Q: What is the target, and where does the binder sit?

A: It is a PhoU domain-containing protein from Nitrospirota, possibly just one domain of it. The binder, a nanobody, is modelled against a helical surface that mixes hydrophobic and charged side chains.

Q: Here is the target sequence: MPAKTVKDIKKDIYLMLHKTQEMLDLTADAFMKSKPSKLDEAAEISKEIHRNEDDLTEALVKMAPGNSEARAMLTVPAHLEKIATSVERVIDQTRNRIREGMLFSDKAIRETDVLFKSGADIMKKAGDAIVTGSKASTDAVMVESDKMVRMAADFSTAHENRLVSGECSPKLSTTYLCILYAFEDLAWHSKETVRKMAAK

And the starting nanobody: QVQLVESGGGMVQPGGSLRLSCAASGFNFSNSLLSWVRRAPGKGPEWVSTIYPGGVATDYADSVKGRFTISRDNAKNTLYLQMNSLKPEDTALYYCAKVSGMKDTDYDYWGQGTQVTVSS

This is the structural model for those sequences.
Amino acid sequence: MPAKTVKDIKKDIYLMLHKTQEMLDLTADAFMKSKPSKLDEAAEISKEIHRNEDDLTEALVKMAPGNSEARAMLTVPAHLEKIATSVERVIDQTRNRIREGMLFSDKAIRETDVLFKSGADIMKKAGDAIVTGSKASTDAVMVESDKMVRMAADFSTAHENRLVSGECSPKLSTTYLCILYAFEDLAWHSKETVRKMAAK
Amino acid sequence: QVQLVESGGGMVQPGGSLRLSCAASGFNFSNSLLSWVRRAPGKGPEWVSTIYPGGVATDYADSVKGRFTISRDNAKNTLYLQMNSLKPEDTALYYCAKVSGMKDTDYDYWGQGTQVTVSS
């Protein structure tokens, strides 16, 4: 059997990020339209990502002796898994929101939709960065991920103000904040992925 | 229904050129990773080339690099393979394939293939 190359690994990473984008889109659709079946579909993608993470780690470990580029990528599959796990937390909170009939404010719904769209865009840009190797593409991921972290922080502060003023029920708070924190983690692991893939 | 229909094959002398086409329908073509795969007589499938969504990158098997060029026209839902400097070793049935899994060997759909024969 032909041995995997670094180029083969990059293609596999691209495909995992492309599927994570699909995972986010399904979750966003479920969130906005209260469609639980979309969440089941997204969860199946996540299971596939976890299996592929194991395969990539094994391949990279075998390549790393005598291949500095492969060695630089050793922790990337774990970061891809953490991105998927972050989306799973959003899936779980979305299931809870639908099951409990939680009525998020129009502001919270718009904030969450912005995060879904930003996350999908980051996944697309990360995939492009991996396969092109361009600094411009890598920098775009860094900038968009930093923007997501700032948005999540701003949205968290706005939510806290709504709690204190009595405009938001504490019953919804954990669900909303867990979504914000999940997107922060997604952003951080996206940055680490492209940083490690750009290392020489 | 996903459909992939290859065309443009034929008989050519060594050193000649051919351009293969693959007409696609029934899926989001512009957002799909697409490949050419070939099967020589008595052999298993051999990956030839892949093109990424948006044309952001392409990749080639070492045996065809520098001689073959993959391209796509998203407006026409058509994938192309320009084959130059053809060798007898390039004789095969060429398939257009759609990748939907997480590995470049996870093809869901294949066309019927188009025959390329390179001989004197």
């Amino acid at each position: 059997m032909p041995a995997k190359t670094v180029k083969d690994i990059k293609k596999d990473i691209y495909l995992m990020l492309h599927k994570t984008q699909e995972m986010l889109d399904l979750t966003a659709d479920a969130f906005m339209k209260s469609k639980p079946s979309k969440l089941d579909e997204a969860a199946e993608i996540s299971k596939e990502i976890h299996r592929n993470e194991d395969d990539l780690t094994e391949a990279l470990v075998k390549m790393a002796p005598g291949n500095s580029e492969a060695r630089a990528m050793l922790t990337v599959p774990a970061h891809l898994e953490k991105i998927a796990t972050s989306v799973e937390r959003v899936i779980d909170q979305t299931r809870n929101r639908i099951r409990e009939g939680m009525l998020f404010s129009d502001k919270a719904i718009r904030e969450t939709d912005v995060l879904f769209k930003s996350g999908a865009d980051i996944m697309k840009k990360a995939g492009d960065a991996i396969v092109t190797g361009s600094k411009a593409s890598t920098d775009a991921v860094m900038v968009e991920s930093d923007k997501m972290v700032r948005m999540a922080a701003d949205f968290s502060t706005a939510h806290e103000n709504r709690l204190v003023s009595g405009e938001c029920s504490p019953k919804l708070s954990t669900t909303y904040l867990c979504i914000l924190y999940a997107f922060e983690d997604l952003a951080w692991h996206s940055k680490e992925t492209v940083r490690k893939m750009a290392a020489k | 229904q996903v459909q992939l229909v290859e065309s443009g094959g034929g008989m050519v002398q060594p050193g000649g050129s051919l351009r293969l086409s693959c007409a696609a329908s029934g899926f989001n073509f512009s957002n799909s990773l697409l490949s050419w795969v070939r099967r020589a007589p008595g052999k298993g499938p051999e990956w030839v080339s892949t093109i990424y969504p948006g044309g952001v990158a392409t990749d080639y098997a070492d045996s065809v690099k520098g001689r073959f060029t993959i391209s796509r026209d998203n407006a026409k839902n058509t994938l192309y393979l320009q084959m130059n400097s053809l060798k007898p070793e390039d004789t095969a049935l060429y398939y257009c394939a759609k990748v939907s899994g997480m590995k470049d060997t996870d093809y869901d759909y294949w066309g019927q293939g188009t025959q390329v024969t390179v001989s004197s």

How should I read the comparisons?

A: Every structure and every effect on binding here is computed, not measured. Numbering runs sequentially along each chain, not by an antibody scheme. Each candidate makes swaps in the current lead, initially the starting nanobody, and is compared with it.

Q: What happens with L to W at position 33 and Y to D at position 52?

A: Predicted affinity is far lower. In the lead, L33 in CDR1 rests on target Y14 and L15, and Y52 in CDR2 meets target K11, Y14 and V131. The candidate has no reliable placement; crowding at 33 or losing the ring at 52 could be responsible.

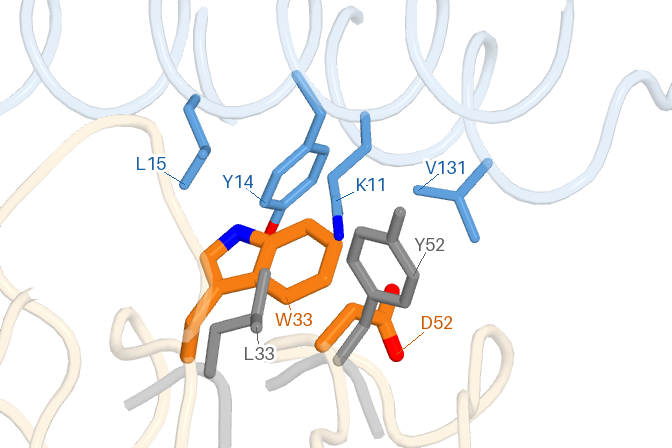
L to W at position 33 and Y to D at position 52, with old side chains gray, new ones orange and target K11, Y14, L15 and V131 blue. The close-ups each come from a single predicted structure, whose polar contacts are dashed; some don't hold up in repeat predictions, and the text doesn't count them.

Q: And T to Y at position 50 with Y to R at position 52?

A: The modelled interaction gets much weaker. T50 in CDR2 only grazes target K11. Tyrosine may not fit there, and arginine would bring positive charge near that lysine, but the new contacts are uncertain.

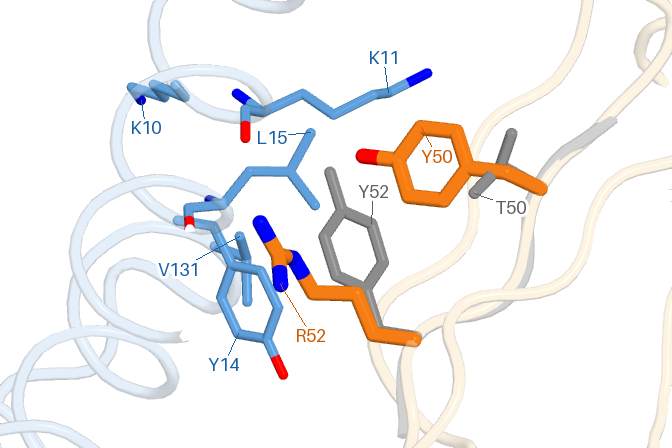
T to Y at position 50 and Y to R at position 52, overlaid on the lead's pose near target K11, Y14 and V131.

Q: What about L to I at position 33 with M to L at position 102?

A: This candidate scores below the lead. M102 in CDR3 nestles among target M16, K19, E48, I49 and N52. Both swaps stay hydrophobic, suggesting a problem of shape, though no dependable pose shows where.

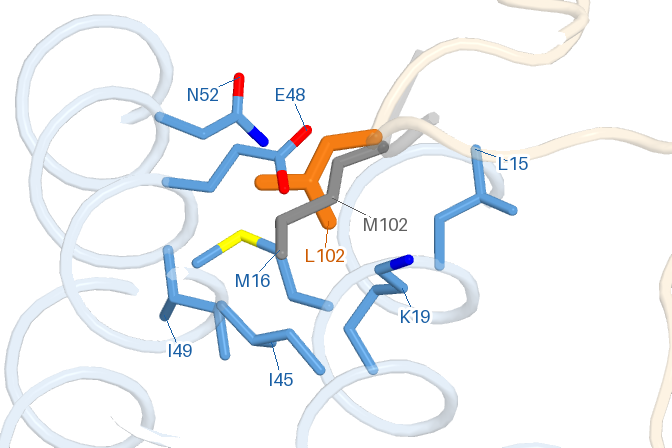
M to L at position 102, among target M16, K19, E48, I49 and N52.

Q: How does V to H at position 56 fare with D to Q at position 104?

A: The pair is predicted to destabilize the complex. V56 in CDR2 lies against target D128, and D104 in CDR3 forms a salt bridge with target K11. Either contact might suffer, but the resulting arrangement is unclear.

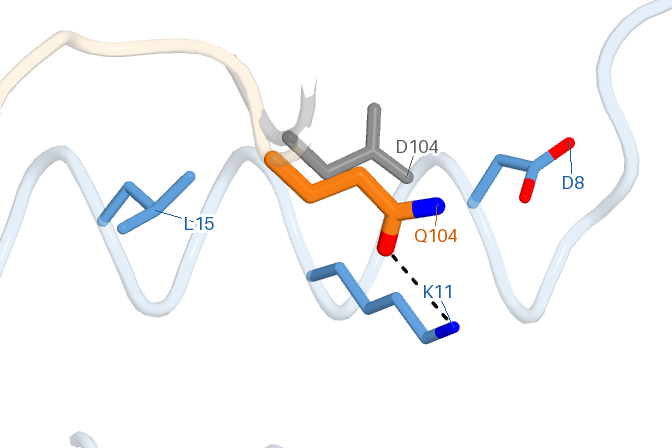
D to Q at position 104, near target D8, K11 and L15.

Q: And D to V at position 104?

A: Predicted affinity is essentially unchanged. Valine still touches target K11, as binder D59 now does. Losing the salt bridge may be offset by removing a negative charge near target D8 and D12. The swap is not kept.

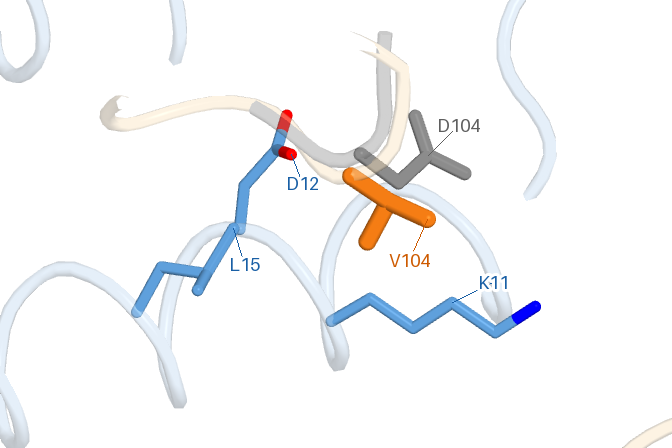
D to V at position 104, beside target K11, D12 and L15.

Q: What does L to I at position 33 do alone?

A: It is expected to give a weaker binder. Isoleucine branches closer to the backbone and may fit less well against target Y14 and L15, although no trustworthy pose confirms this.

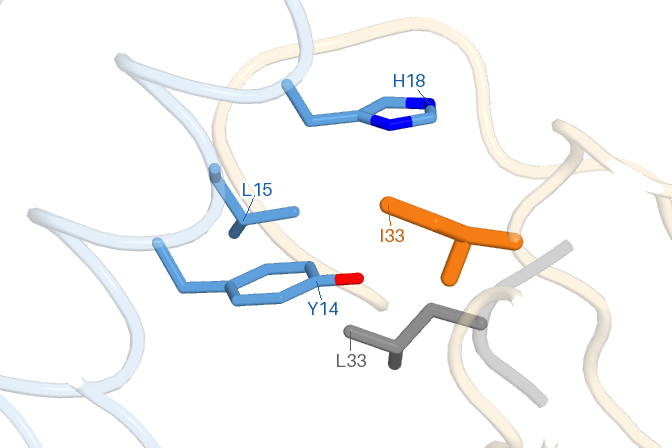
L to I at position 33, facing target Y14, L15 and H18.

Q: And M to L at position 102 alone?

A: It scores about level with the lead, which stays. Leucine keeps methionine's neighbours and adds target L15. Elsewhere, binder N31 loses a hydrogen bond to target H18, V99 its contact with target L15, and K103 its salt bridge to target D55, perhaps cancelling the gain.

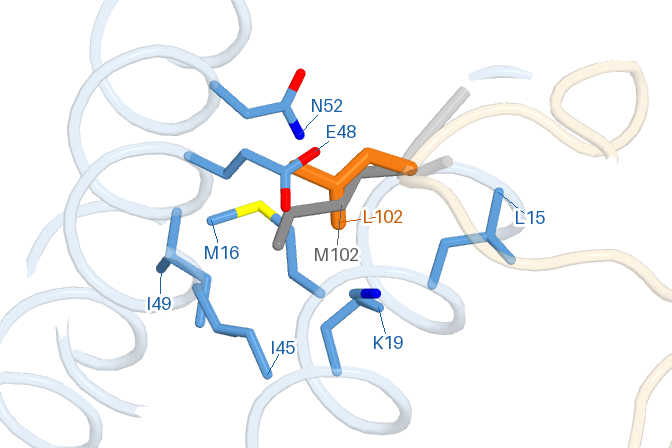
M to L at position 102, with target L15, M16, K19 and I49.

Q: What comes of D to Y at position 59 with G to R at position 101?

A: The modelled interaction gets weaker. D59 in CDR2 gives up the charge that pairs with target K7, while arginine adds bulk in CDR3 where G101 just brushes target L15 and E48. With the placement uncertain, either could matter.

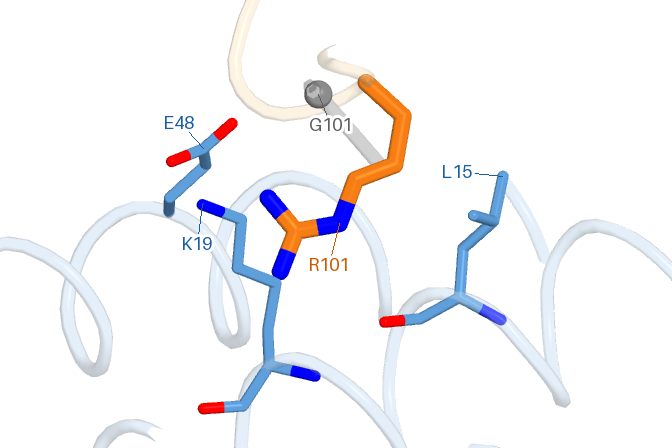
G to R at position 101, overlaid on the lead's pose near target L15, K19 and E48.

Q: How about P to D at position 53 with M to L at position 102?

A: Predicted affinity is lower. P53 in CDR2 leans on target Y14. No reliable pose emerges, but the leucine swap is neutral alone, so suspicion falls on placing an acid beside that ring.

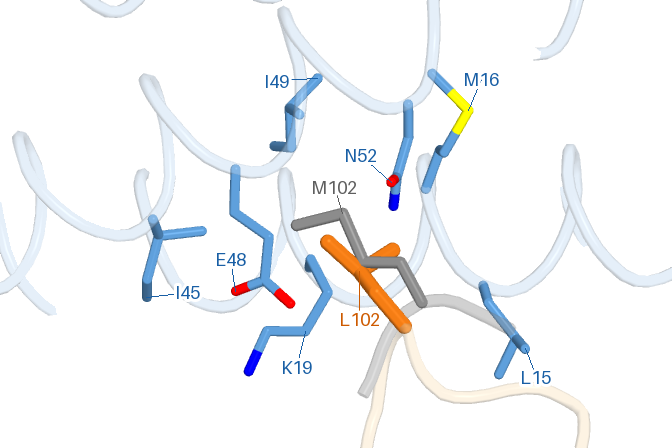
M to L at position 102, surrounded by target M16, I45, I49 and N52.

Q: And D to L at position 104?

A: This is predicted to stabilize the complex greatly, and it becomes the current lead. Like valine, leucine forfeits the salt bridge to target K11 and removes the charge near target D8 and D12. It also reaches both K11 and L15 on the target, which may make the difference. Binder L33 gains contact with target H18, though N31 loses a hydrogen bond and D59 and V99 lose some packing.

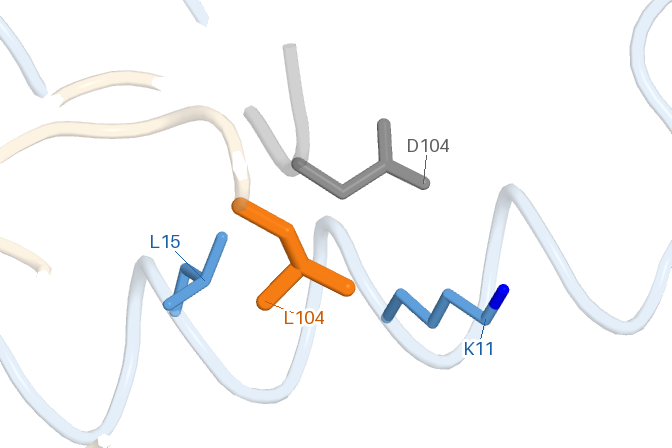
D to L at position 104, beside target K11 and L15.

Q: What about G to P at position 101 with K to T at position 103?

A: The candidate scores far below the new lead. Both original CDR3 residues only skim target L15, so their contacts explain little. Proline may distort the loop, but the pose is unresolved and neither swap is isolated.

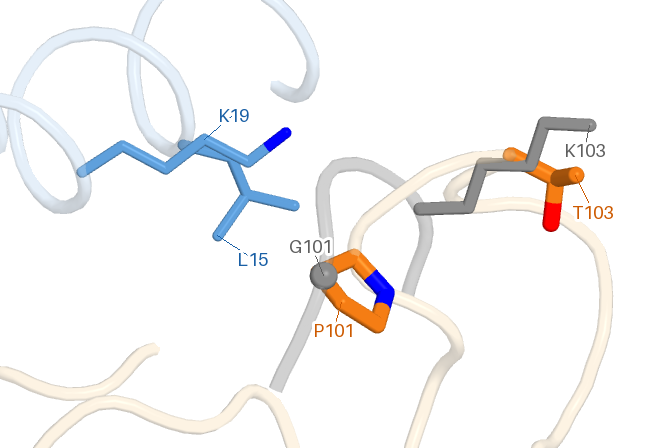
G to P at position 101 and K to T at position 103, near target L15 and K19.

Q: What does G to E at position 54 do?

A: Predicted affinity is higher, and the swap is carried forward. This CDR2 glycine has no steady target contact, whereas glutamate lightly touches target K124, and binder V56 settles against target D128. Attraction to the lysine may help, although no salt bridge appears.

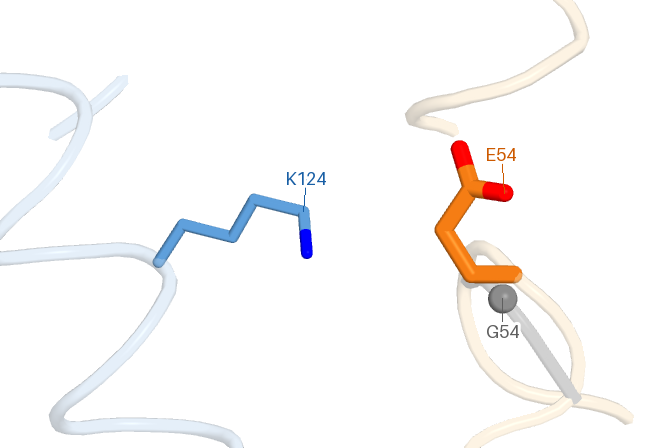
G to E at position 54, near target K124.

Q: And L to S at position 33?

A: It is expected to be a much weaker binder. L33 now lies across target Y14, L15 and H18. Small, polar serine probably cannot cover that patch, though its own contacts cannot be assigned.

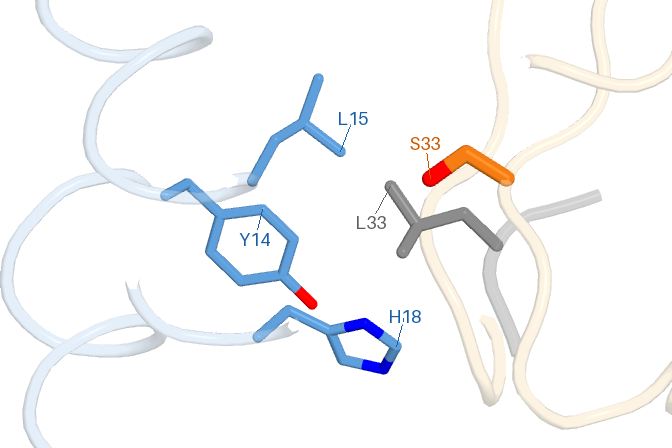
L to S at position 33, facing target Y14, L15 and H18.

Q: How does G to A at position 101 fare?

A: The modelled interaction gets far weaker. Glycine's faint contact with target L15 does not explain this, and the candidate has no dependable placement. Perhaps the loop needs a backbone shape or tight clearance that only glycine allows.

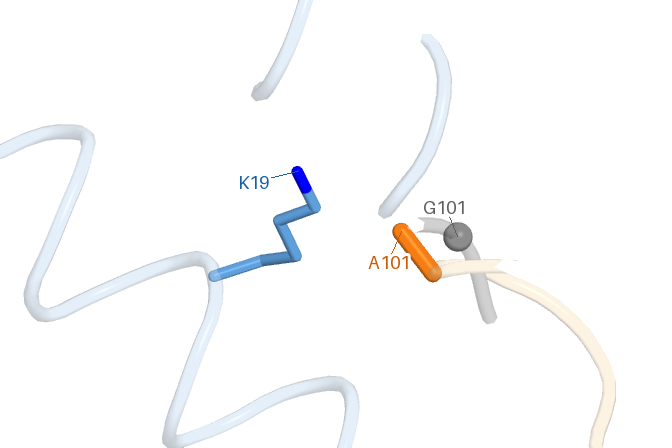
G to A at position 101, near target K19.

Q: What about P to A at position 53 with L to M at position 104?

A: This candidate scores above the current lead and replaces it. Where proline rests on target Y14, alanine just grazes Y14 and H18. Methionine keeps leucine's contacts with target K11 and L15, and binder E54 now sits against target K124. Neither swap can take sole credit.

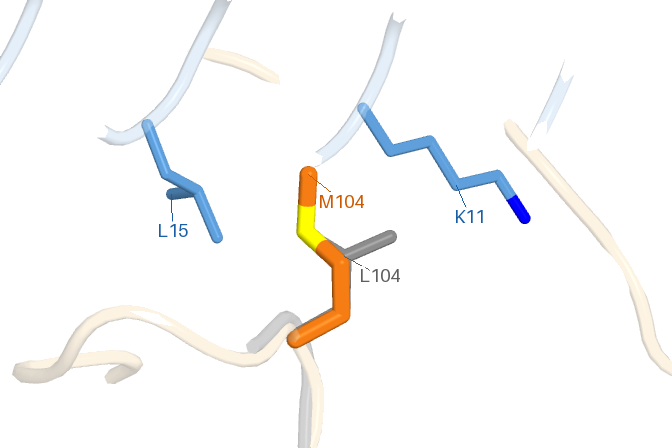
L to M at position 104, beside target K11 and L15.

Q: And Y to E at position 52 with M to Y at position 104?

A: Together they are predicted to destabilize the complex severely. Glutamate removes the ring covering target Y14 and V131, and tyrosine may be too bulky beside target K11 and L15. Both are inferences without a reliable pose.

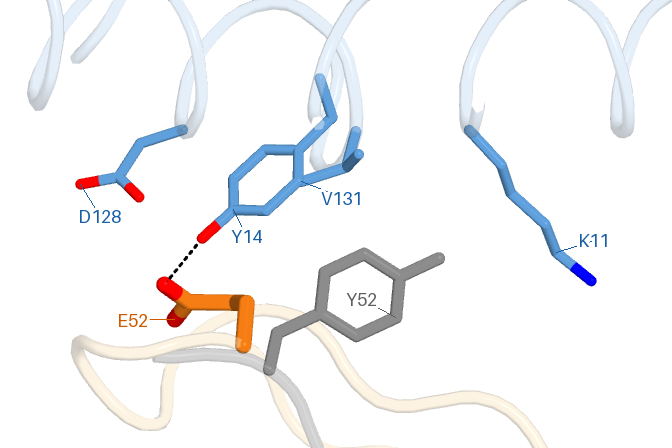
Y to E at position 52, near target K11, Y14, D128 and V131.

Q: Which design comes out best overall?

A: The one with P to A at position 53, G to E at position 54 and D to M at position 104. Its predicted affinity is far higher than the start's, and its interface is confidently modelled.

Its sequence is: QVQLVESGGGMVQPGGSLRLSCAASGFNFSNSLLSWVRRAPGKGPEWVSTIYAEGVATDYADSVKGRFTISRDNAKNTLYLQMNSLKPEDTALYYCAKVSGMKMTDYDYWGQGTQVTVSS

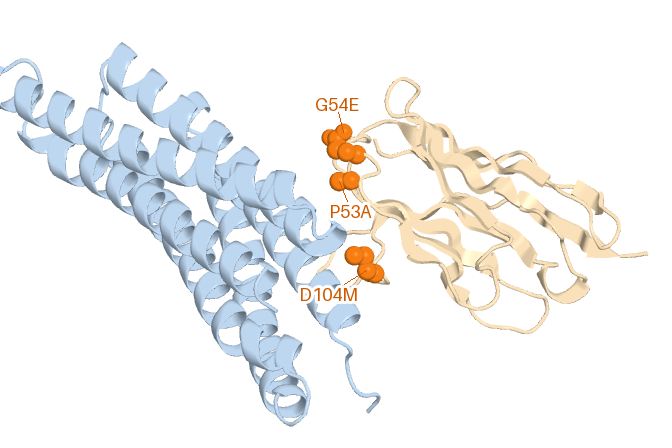
The whole final complex, with the target pale blue, the binder pale orange and side chains that differ from the start as orange spheres.

Q: What does this target want from a binder?

A: The predictions favor hydrophobic cover around target Y14 and L15: leucine at binder position 33, tyrosine at 52, and methionine or leucine at 104. Either of those two also suits 102, near target M16 and I49. They favor acids facing lysines, with E54 by target K124 and D59 bridging target K7 and K11. Binder N31 and S100 add backbone hydrogen bonds to target H18 and K19, and alanine is accommodated at 53.

They disfavor replacing G101, or shrinking or reshaping L33. Charged residues at 52 or 53 also look unfavorable, though that evidence comes only from paired swaps.